Engineer: The target is a DNA-binding XRE family transcriptional regulator from Bacillota.

Target sequence: MVRNLKPQEVFAQRLKELREENQLTQEQLADQISTSKQVISRYEKNQREPGINIVAKIADFFQVSIDYLAGKINHK

Starting binder sequence: MNKAEAHKISLALLVEKRKGVRKILKKYAGDKKGAVKELKKVRKKLRRKARKAGNPKFARVLRRQLNNVIARVRNS

The predicted pose of the binder on its target:
């Protein structure tokens, strides 16, 4: 992984990786964190910056740190 | 098994994991050894369910996730 990616780019990559590793569709993940499939798609394409509440919900759902999602650390 | 059915099973197991972990951490607050023992039981049960559903890759995912939870309890 390229260490110089901006936090939004890292978030997009790690969100997709976590969702696919957990074998969830975008719709399933969206339902679990009370958002839409379209919003998840835009996050994964790096076309929308996530709000802090969404980042916190995703971190809680996957039981990873916000630091991991933002690229400050490389291990879950 | 088709992809839609596999996704439903994966989601169900993740929901069960989250509920089980939350219940154990609440019930065994202040009892790290008890919490670890119960978390290992959840790990065994959910991995078995994933394997019986024909998804040994997801059983490995669940193992890693619950190992991380157990490590956090031990280090708290």
């Amino acid at each position: 992984m390229v260490r110089n990616l901006k936090p939004q780019e890292v978030f997009a990559q790690r969100l997709k990786e976590l969702r696919e590793e957990n074998q969830l569709t975008q719709e399933q993940l969206a339902d679990q964190i009370s958002t839409s499939k379209q919003v998840i798609s835009r996050y994964e394409k790096n076309q929308r910056e996530p709000g802090i509440n969404i980042v916190a919900k995703i971190a809680d759902f996957f039981q990873v740190s916000i630091d991991y999602l933002a690229g400050k650390i490389n291990h879950k | 098994m088709n992809k839609a059915e596999a996704h439903k099973i994966s989601l169900a197991l993740l929901v069960e994991k989250r509920k089980g972990v939350r219940k154990i951490l609440k019930k065994y607050a202040g009892d790290k050894k008890g919490a670890v023992k119960e978390l290992k039981k959840v790990r065994k049960k959910l991995r078995r369910k994933a394997r019986k559903a024909g998804n040994p890759k997801f059983a490995r995912v669940l193992r890693r996730q619950l190992n991380n939870v157990i490590a956090r309890v031990r280090n708290s």

Analyst: All structures here are predictions, and the binding outcomes are computed from them rather than measured.

Engineer: The starting binder is our reference, and the first round is Val21→Ile. Val21, in the binder's first helix, only grazes the target's Gln63. What happens?

Analyst: Predicted binding is essentially unchanged, so the reference keeps valine. The extra carbon lets isoleucine rest against Gln63, but that contact brings no clear benefit in this design.

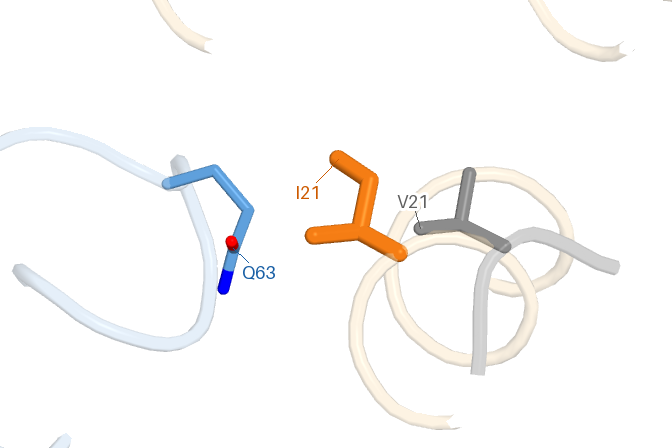
Binder edit Val21→Ile beside target Gln63, with the old side chain in gray, the new one in orange and the target in blue. Here and below, any dashes link polar atoms that lie close in one sampled model; the text counts only contacts that most of the models share.

Engineer: What about His7→Tyr? In the first helix, His7 lies against target Gln23 and Thr25 and hydrogen-bonds to the Gln23 backbone, while its own backbone bonds to target Gln28.

Analyst: That edit is expected to reduce affinity greatly, and it is dropped. The variant has no reliable placement on the target, so its contacts are unknown. The larger tyrosine ring may not fit where histidine sits.

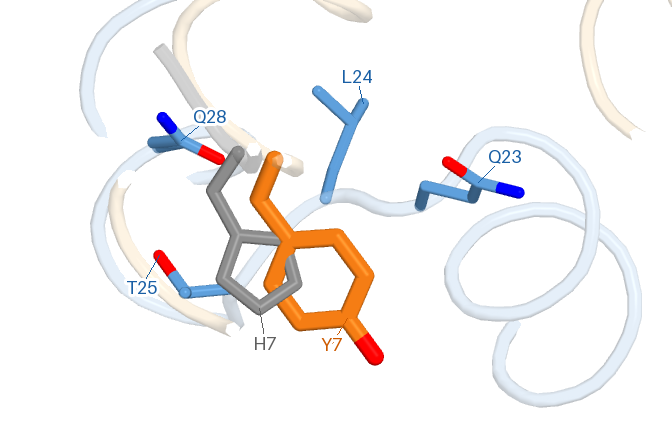
His7→Tyr overlaid on the earlier design's pose, with target Gln23, Leu24, Thr25 and Gln28.

Engineer: Next is Arg72→Gln, in the third helix. The arginine makes only glancing contact with target Gln63 and Lys76.

Analyst: Predicted binding is greatly improved, and this becomes the reference. Gln72 merely brushes Gln63, but contacts shift elsewhere. Binder Gln65 now lies against target Phe62 and Gln63, and binder Arg64 against target Lys76. Binder Ser10 and Phe58 stop packing against target Gln23, and binder Arg18 loses its salt bridge to target Asp60. Removing a positive charge near Lys76 may let the third helix settle closer.

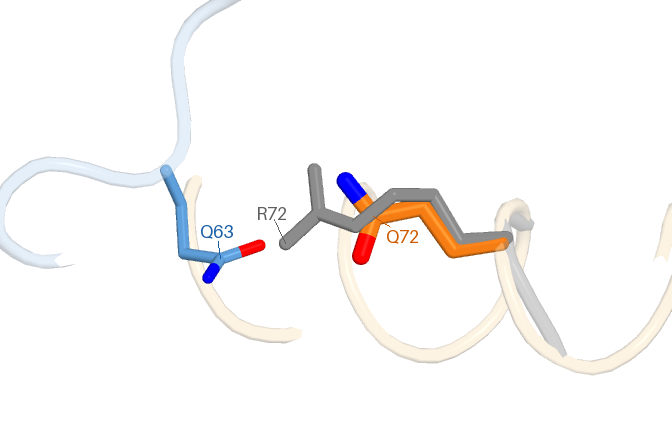
Arg72→Gln near target Gln63, with the old binder overlaid on the new pose.

Engineer: In the same helix, Val69 rests against target Gln63. How does Val69→Ala fare?

Analyst: It is expected to enhance affinity, and it is carried forward. Alanine hardly reaches Gln63, so added contact is not the explanation. Perhaps a small side chain here lets the helix sit more comfortably.

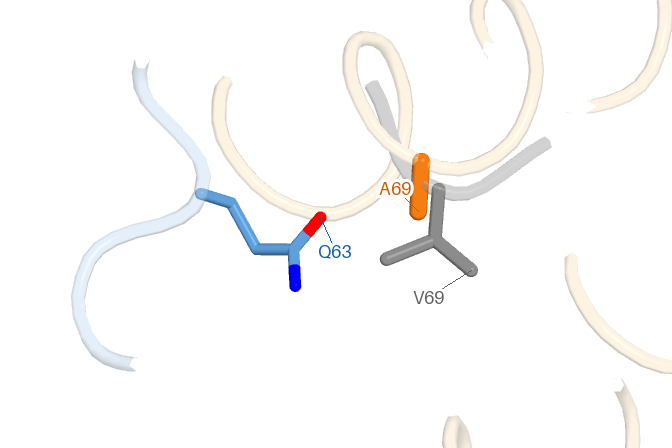
Val69→Ala beside target Gln63.

Engineer: And Ala69→Ile, replacing that alanine and its faint contact with target Gln63?

Analyst: Predicted binding is sharply reduced, so alanine stays. Isoleucine also makes little contact with Gln63, but the interface rearranges. Binder Lys17 trades its hydrogen bond to the target's Phe61 backbone for one to Gln63. Binder Arg18 loses its bond to the target's Gln32 backbone and regains the Asp60 salt bridge. Alanine ranks above both valine and isoleucine, which suggests that branched bulk here disturbs how the binder sits.

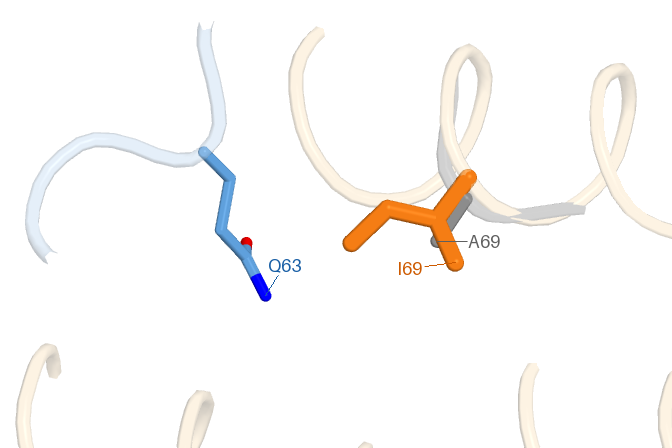
Ala69→Ile near target Gln63, with the old binder overlaid on the new pose.

Engineer: This round applies Val21→Ile to the current reference. The valine still only skims target Gln63.

Analyst: Predicted binding is improved, and Ile21 joins the reference. Isoleucine packs against Gln63, as it does in the first round. The binder now differs at positions 69 and 72, both near that same target residue, so the value of this contact seems to depend on its surroundings.

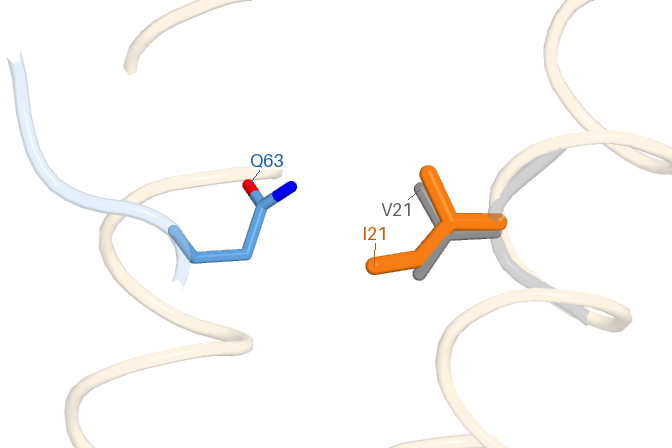
Val21→Ile beside target Gln63.

Engineer: What does Lys23→Ala do? Binder Lys23 is in the first helix and has no consistent contact with the target.

Analyst: It is expected to reduce affinity substantially, so lysine is kept. Alanine makes no lasting contact either. However, binder Arg18 loses a hydrogen bond to target Gln32 and its packing against target Phe61, and binder Arg22 loses a salt bridge to target Asp60. The effect looks indirect, perhaps through the position of the helix, but the contacts do not reveal the cause.

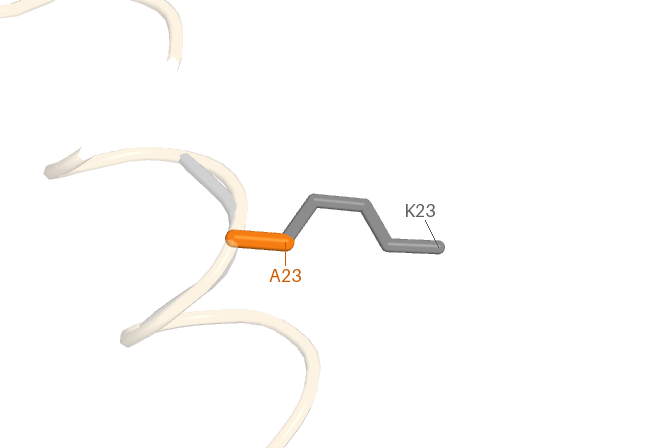
Lys23→Ala with the old binder overlaid on the new pose and no target residue near enough to draw.

Engineer: Binder Asn55 sits in a loop and hydrogen-bonds to target Gln23. What comes of Asn55→Met?

Analyst: Predicted binding is much reduced, and the reference stands. Methionine cannot replace that bond and scarcely meets Gln23. Binder Ser10 also loses its bond to Gln23, while binder Arg18 gives up its bonds to target Gln32 and pairs with target Asp60. The cost may come from this wider disturbance of polar contacts.

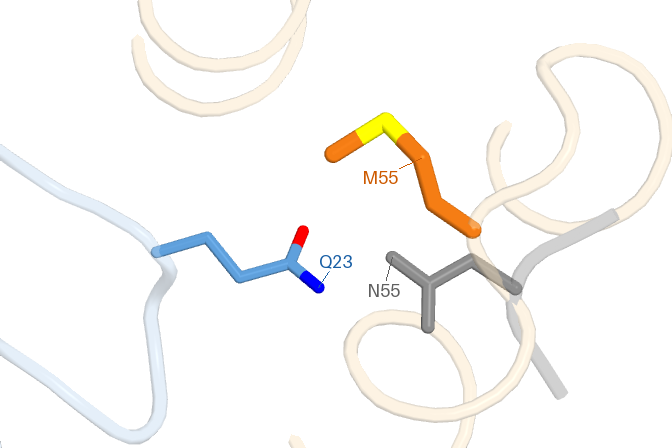
Asn55→Met beside target Gln23.

Engineer: Then Phe58→Asp, in the third helix, where the phenyl ring leans on target Asn22?

Analyst: Expected affinity is greatly reduced, so Phe58 remains. No dependable bound arrangement emerges for this variant. A short, charged side chain probably cannot supply the ring's packing surface, and aspartate also tends to destabilize helices.

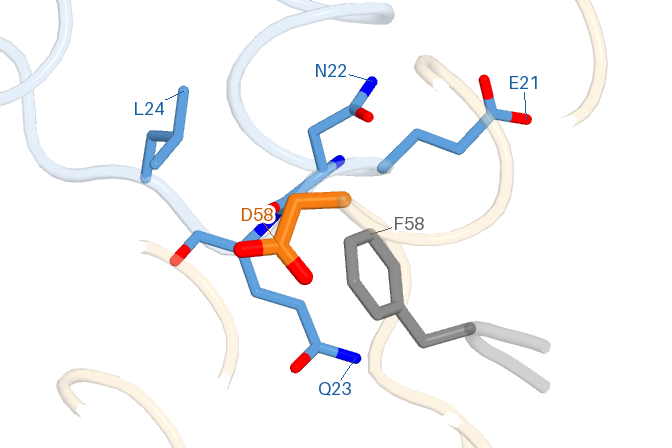
Phe58→Asp overlaid on the earlier design's pose, with target Glu21, Asn22, Gln23 and Leu24.

Engineer: Now His7→Ser + Asn55→Leu. In the reference, His7 touches target Gln23 and Thr25, and its backbone bonds to target Gln28. Asn55 still hydrogen-bonds to Gln23.

Analyst: Together they are expected to enhance affinity, and both enter the reference. Ser7 hydrogen-bonds to the Gln23 backbone and to Gln28, while Leu55 loses the asparagine's bond and only brushes Gln23. A small hydroxyl side chain plausibly suits this polar patch, but neither edit appears alone, so neither can take the credit. The pair does show that a hydrogen bond from position 55 is dispensable in this setting.

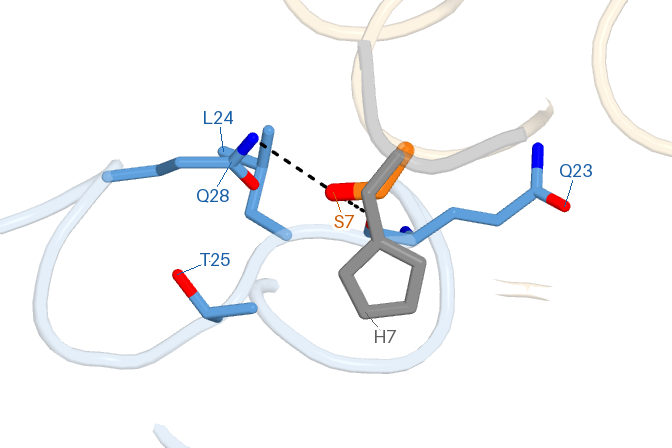
His7→Ser with target Gln23, Leu24, Thr25 and Gln28.

Engineer: How about Arg18→Phe? From the first helix, Arg18 hydrogen-bonds to the side chain and backbone of target Gln32 and lies against target Phe61.

Analyst: Predicted binding is strongly reduced, and arginine stays. Phenylalanine keeps the Phe61 contact but makes no bonds to Gln32, and the salt bridge from binder Arg22 to target Asp60 disappears. Nonpolar packing alone appears insufficient at this position.

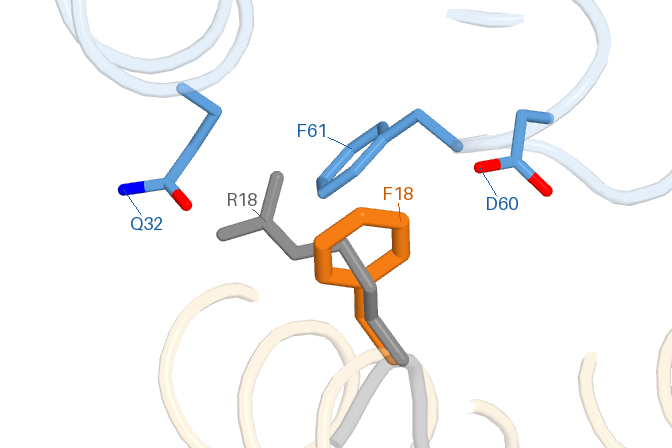
Arg18→Phe with target Gln32, Asp60 and Phe61.

Engineer: The next round is Arg18→Asp + Phe58→Tyr. Arg18 has those same contacts with target Gln32 and Phe61, and Phe58 rests on target Asn22.

Analyst: This pair is expected to reduce affinity greatly, and neither edit is kept. Asp18 still touches Phe61, but it loses the Gln32 bonds and puts a negative charge near target Asp60. Tyr58 keeps the Asn22 packing and adds a hydrogen bond to it. Repulsion and lost bonds at position 18 are plausible causes, although the tyrosine's effect cannot be separated out.

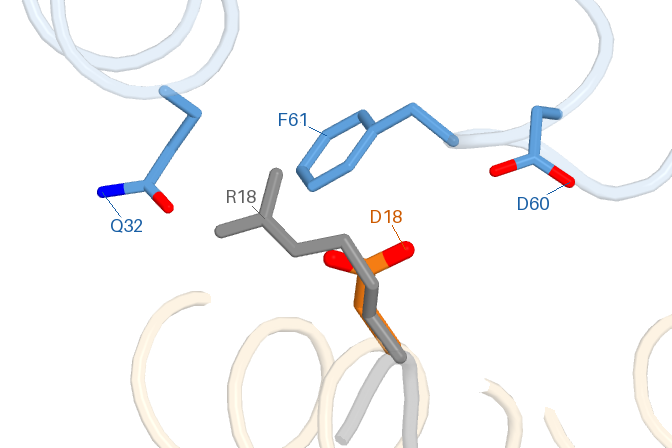
Arg18→Asp with target Gln32, Asp60 and Phe61.

Engineer: Leu11, in the first helix, nestles among target Leu24, Gln28 and Gln32. What is the outcome of Leu11→Arg?

Analyst: Predicted binding is severely reduced, so leucine is retained. The variant cannot be placed on the target with any certainty. The likely difficulty is fitting a long, charged side chain into a spot where leucine covers the nonpolar Leu24.

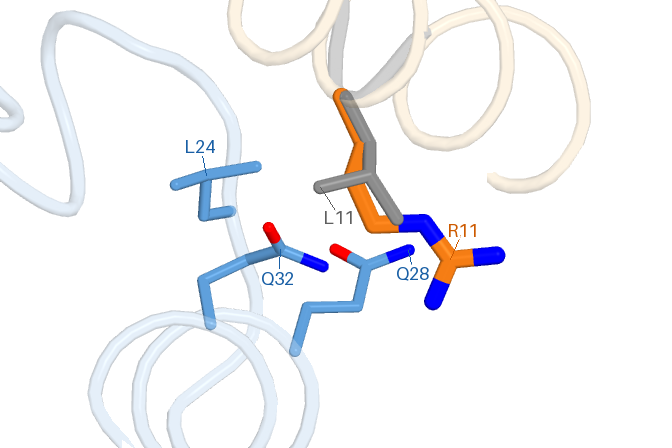
Leu11→Arg overlaid on the earlier design's pose, with target Leu24, Gln28 and Gln32.

Engineer: One helical turn along, Leu14 contacts target Asn22, Leu24 and Phe61. What about Leu14→Ser?

Analyst: It is expected to reduce affinity by a wide margin, and it is set aside. Serine keeps only the Phe61 contact, and binder Ser10 loses its hydrogen bond to target Gln23. Leucine's nonpolar bulk probably spans this patch in a way that a small polar residue cannot.

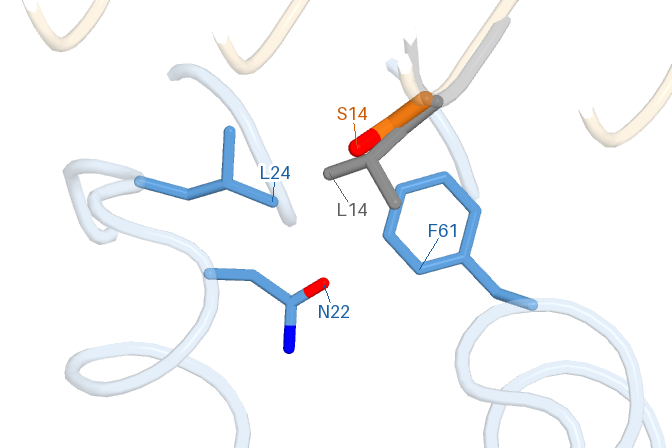
Leu14→Ser with target Asn22, Leu24 and Phe61.

Engineer: And Met1→Pro + Arg18→Lys? Met1, at the binder's amino terminus, has no persistent target contact. Arg18 bonds to target Gln32 and leans on target Phe61.

Analyst: Predicted binding is about unchanged, and the reference stays as it is. Pro1 has no stable contact either. Lys18 keeps a hydrogen bond to Gln32, though it loses the backbone bond and the Phe61 packing. Allowing for the accompanying edit, this suggests that a long, positive hydrogen-bond donor meets the main need at position 18.

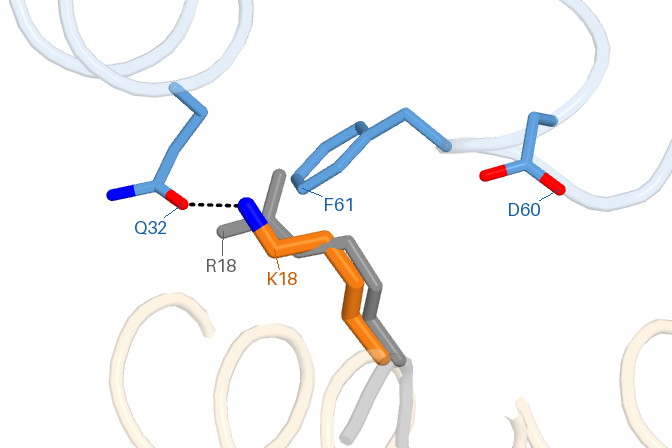
Arg18→Lys with target Gln32, Asp60 and Phe61.

Engineer: What happens with Ser7→Asp? The serine hydrogen-bonds to target Gln28 and to the backbone of target Gln23.

Analyst: Predicted binding is greatly reduced, so serine stays. There is no trustworthy model of this complex from which to read contacts. Histidine and serine can both donate a hydrogen bond, whereas charged aspartate cannot, and it may be poorly tolerated near the target's backbone oxygen.

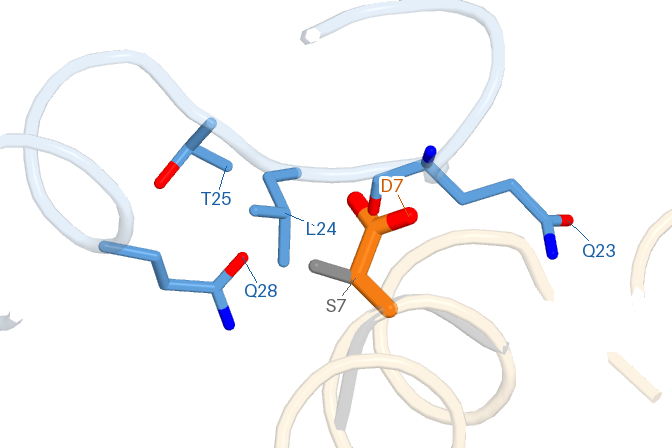
Ser7→Asp overlaid on the earlier design's pose, with target Gln23, Leu24, Thr25 and Gln28.

Engineer: Which design ranks highest overall?

Analyst: It is the reference carrying His7→Ser + Val21→Ile + Asn55→Leu + Val69→Ala + Arg72→Gln. Its predicted binding is greatly improved over the start, and its interface is modelled with confidence.

Its sequence: MNKAEASKISLALLVEKRKGIRKILKKYAGDKKGAVKELKKVRKKLRRKARKAGLPKFARVLRRQLNNAIAQVRNS

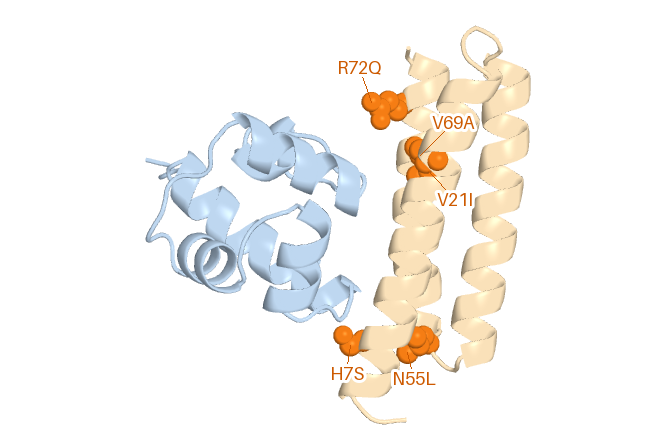
The whole final complex, with the target in pale blue, the binder in pale orange and side chains that differ from the start as orange spheres.

Engineer: What does this target want from a binder?

Analyst: The predictions favor a nonpolar center on the binder's first helix, with Leu11 and Leu14 covering target Leu24 and Leu14 also reaching Phe61. Polar contacts flank it. On one side, the small hydroxyl residues Ser7 and Ser10 bond to target Gln23, and Ser7 also to Gln28. On the other, arginine or lysine at position 18 bonds to target Gln32, while binder Arg22 pairs with target Asp60.

On the third helix, they favor keeping the ring of Phe58 against target Asn22. Binder Val61 and Arg64 meet target Glu21, and binder Gln65 bonds to Asn22, although no edit tests those positions. Around target Gln63, the preferred binder residues are a small alanine at 69 and a neutral glutamine at 72, with isoleucine at 21 helping once those are present.

The predictions disfavor tyrosine or aspartate at binder position 7, arginine at 11, a small polar residue at 14, an aromatic or acidic one at 18, aspartate at 58 and branched bulk at 69. At 55, methionine alone fares poorly, and leucine is supported only alongside Ser7. They also favor keeping binder Lys23, so a residue with no direct target contact is not necessarily free to change.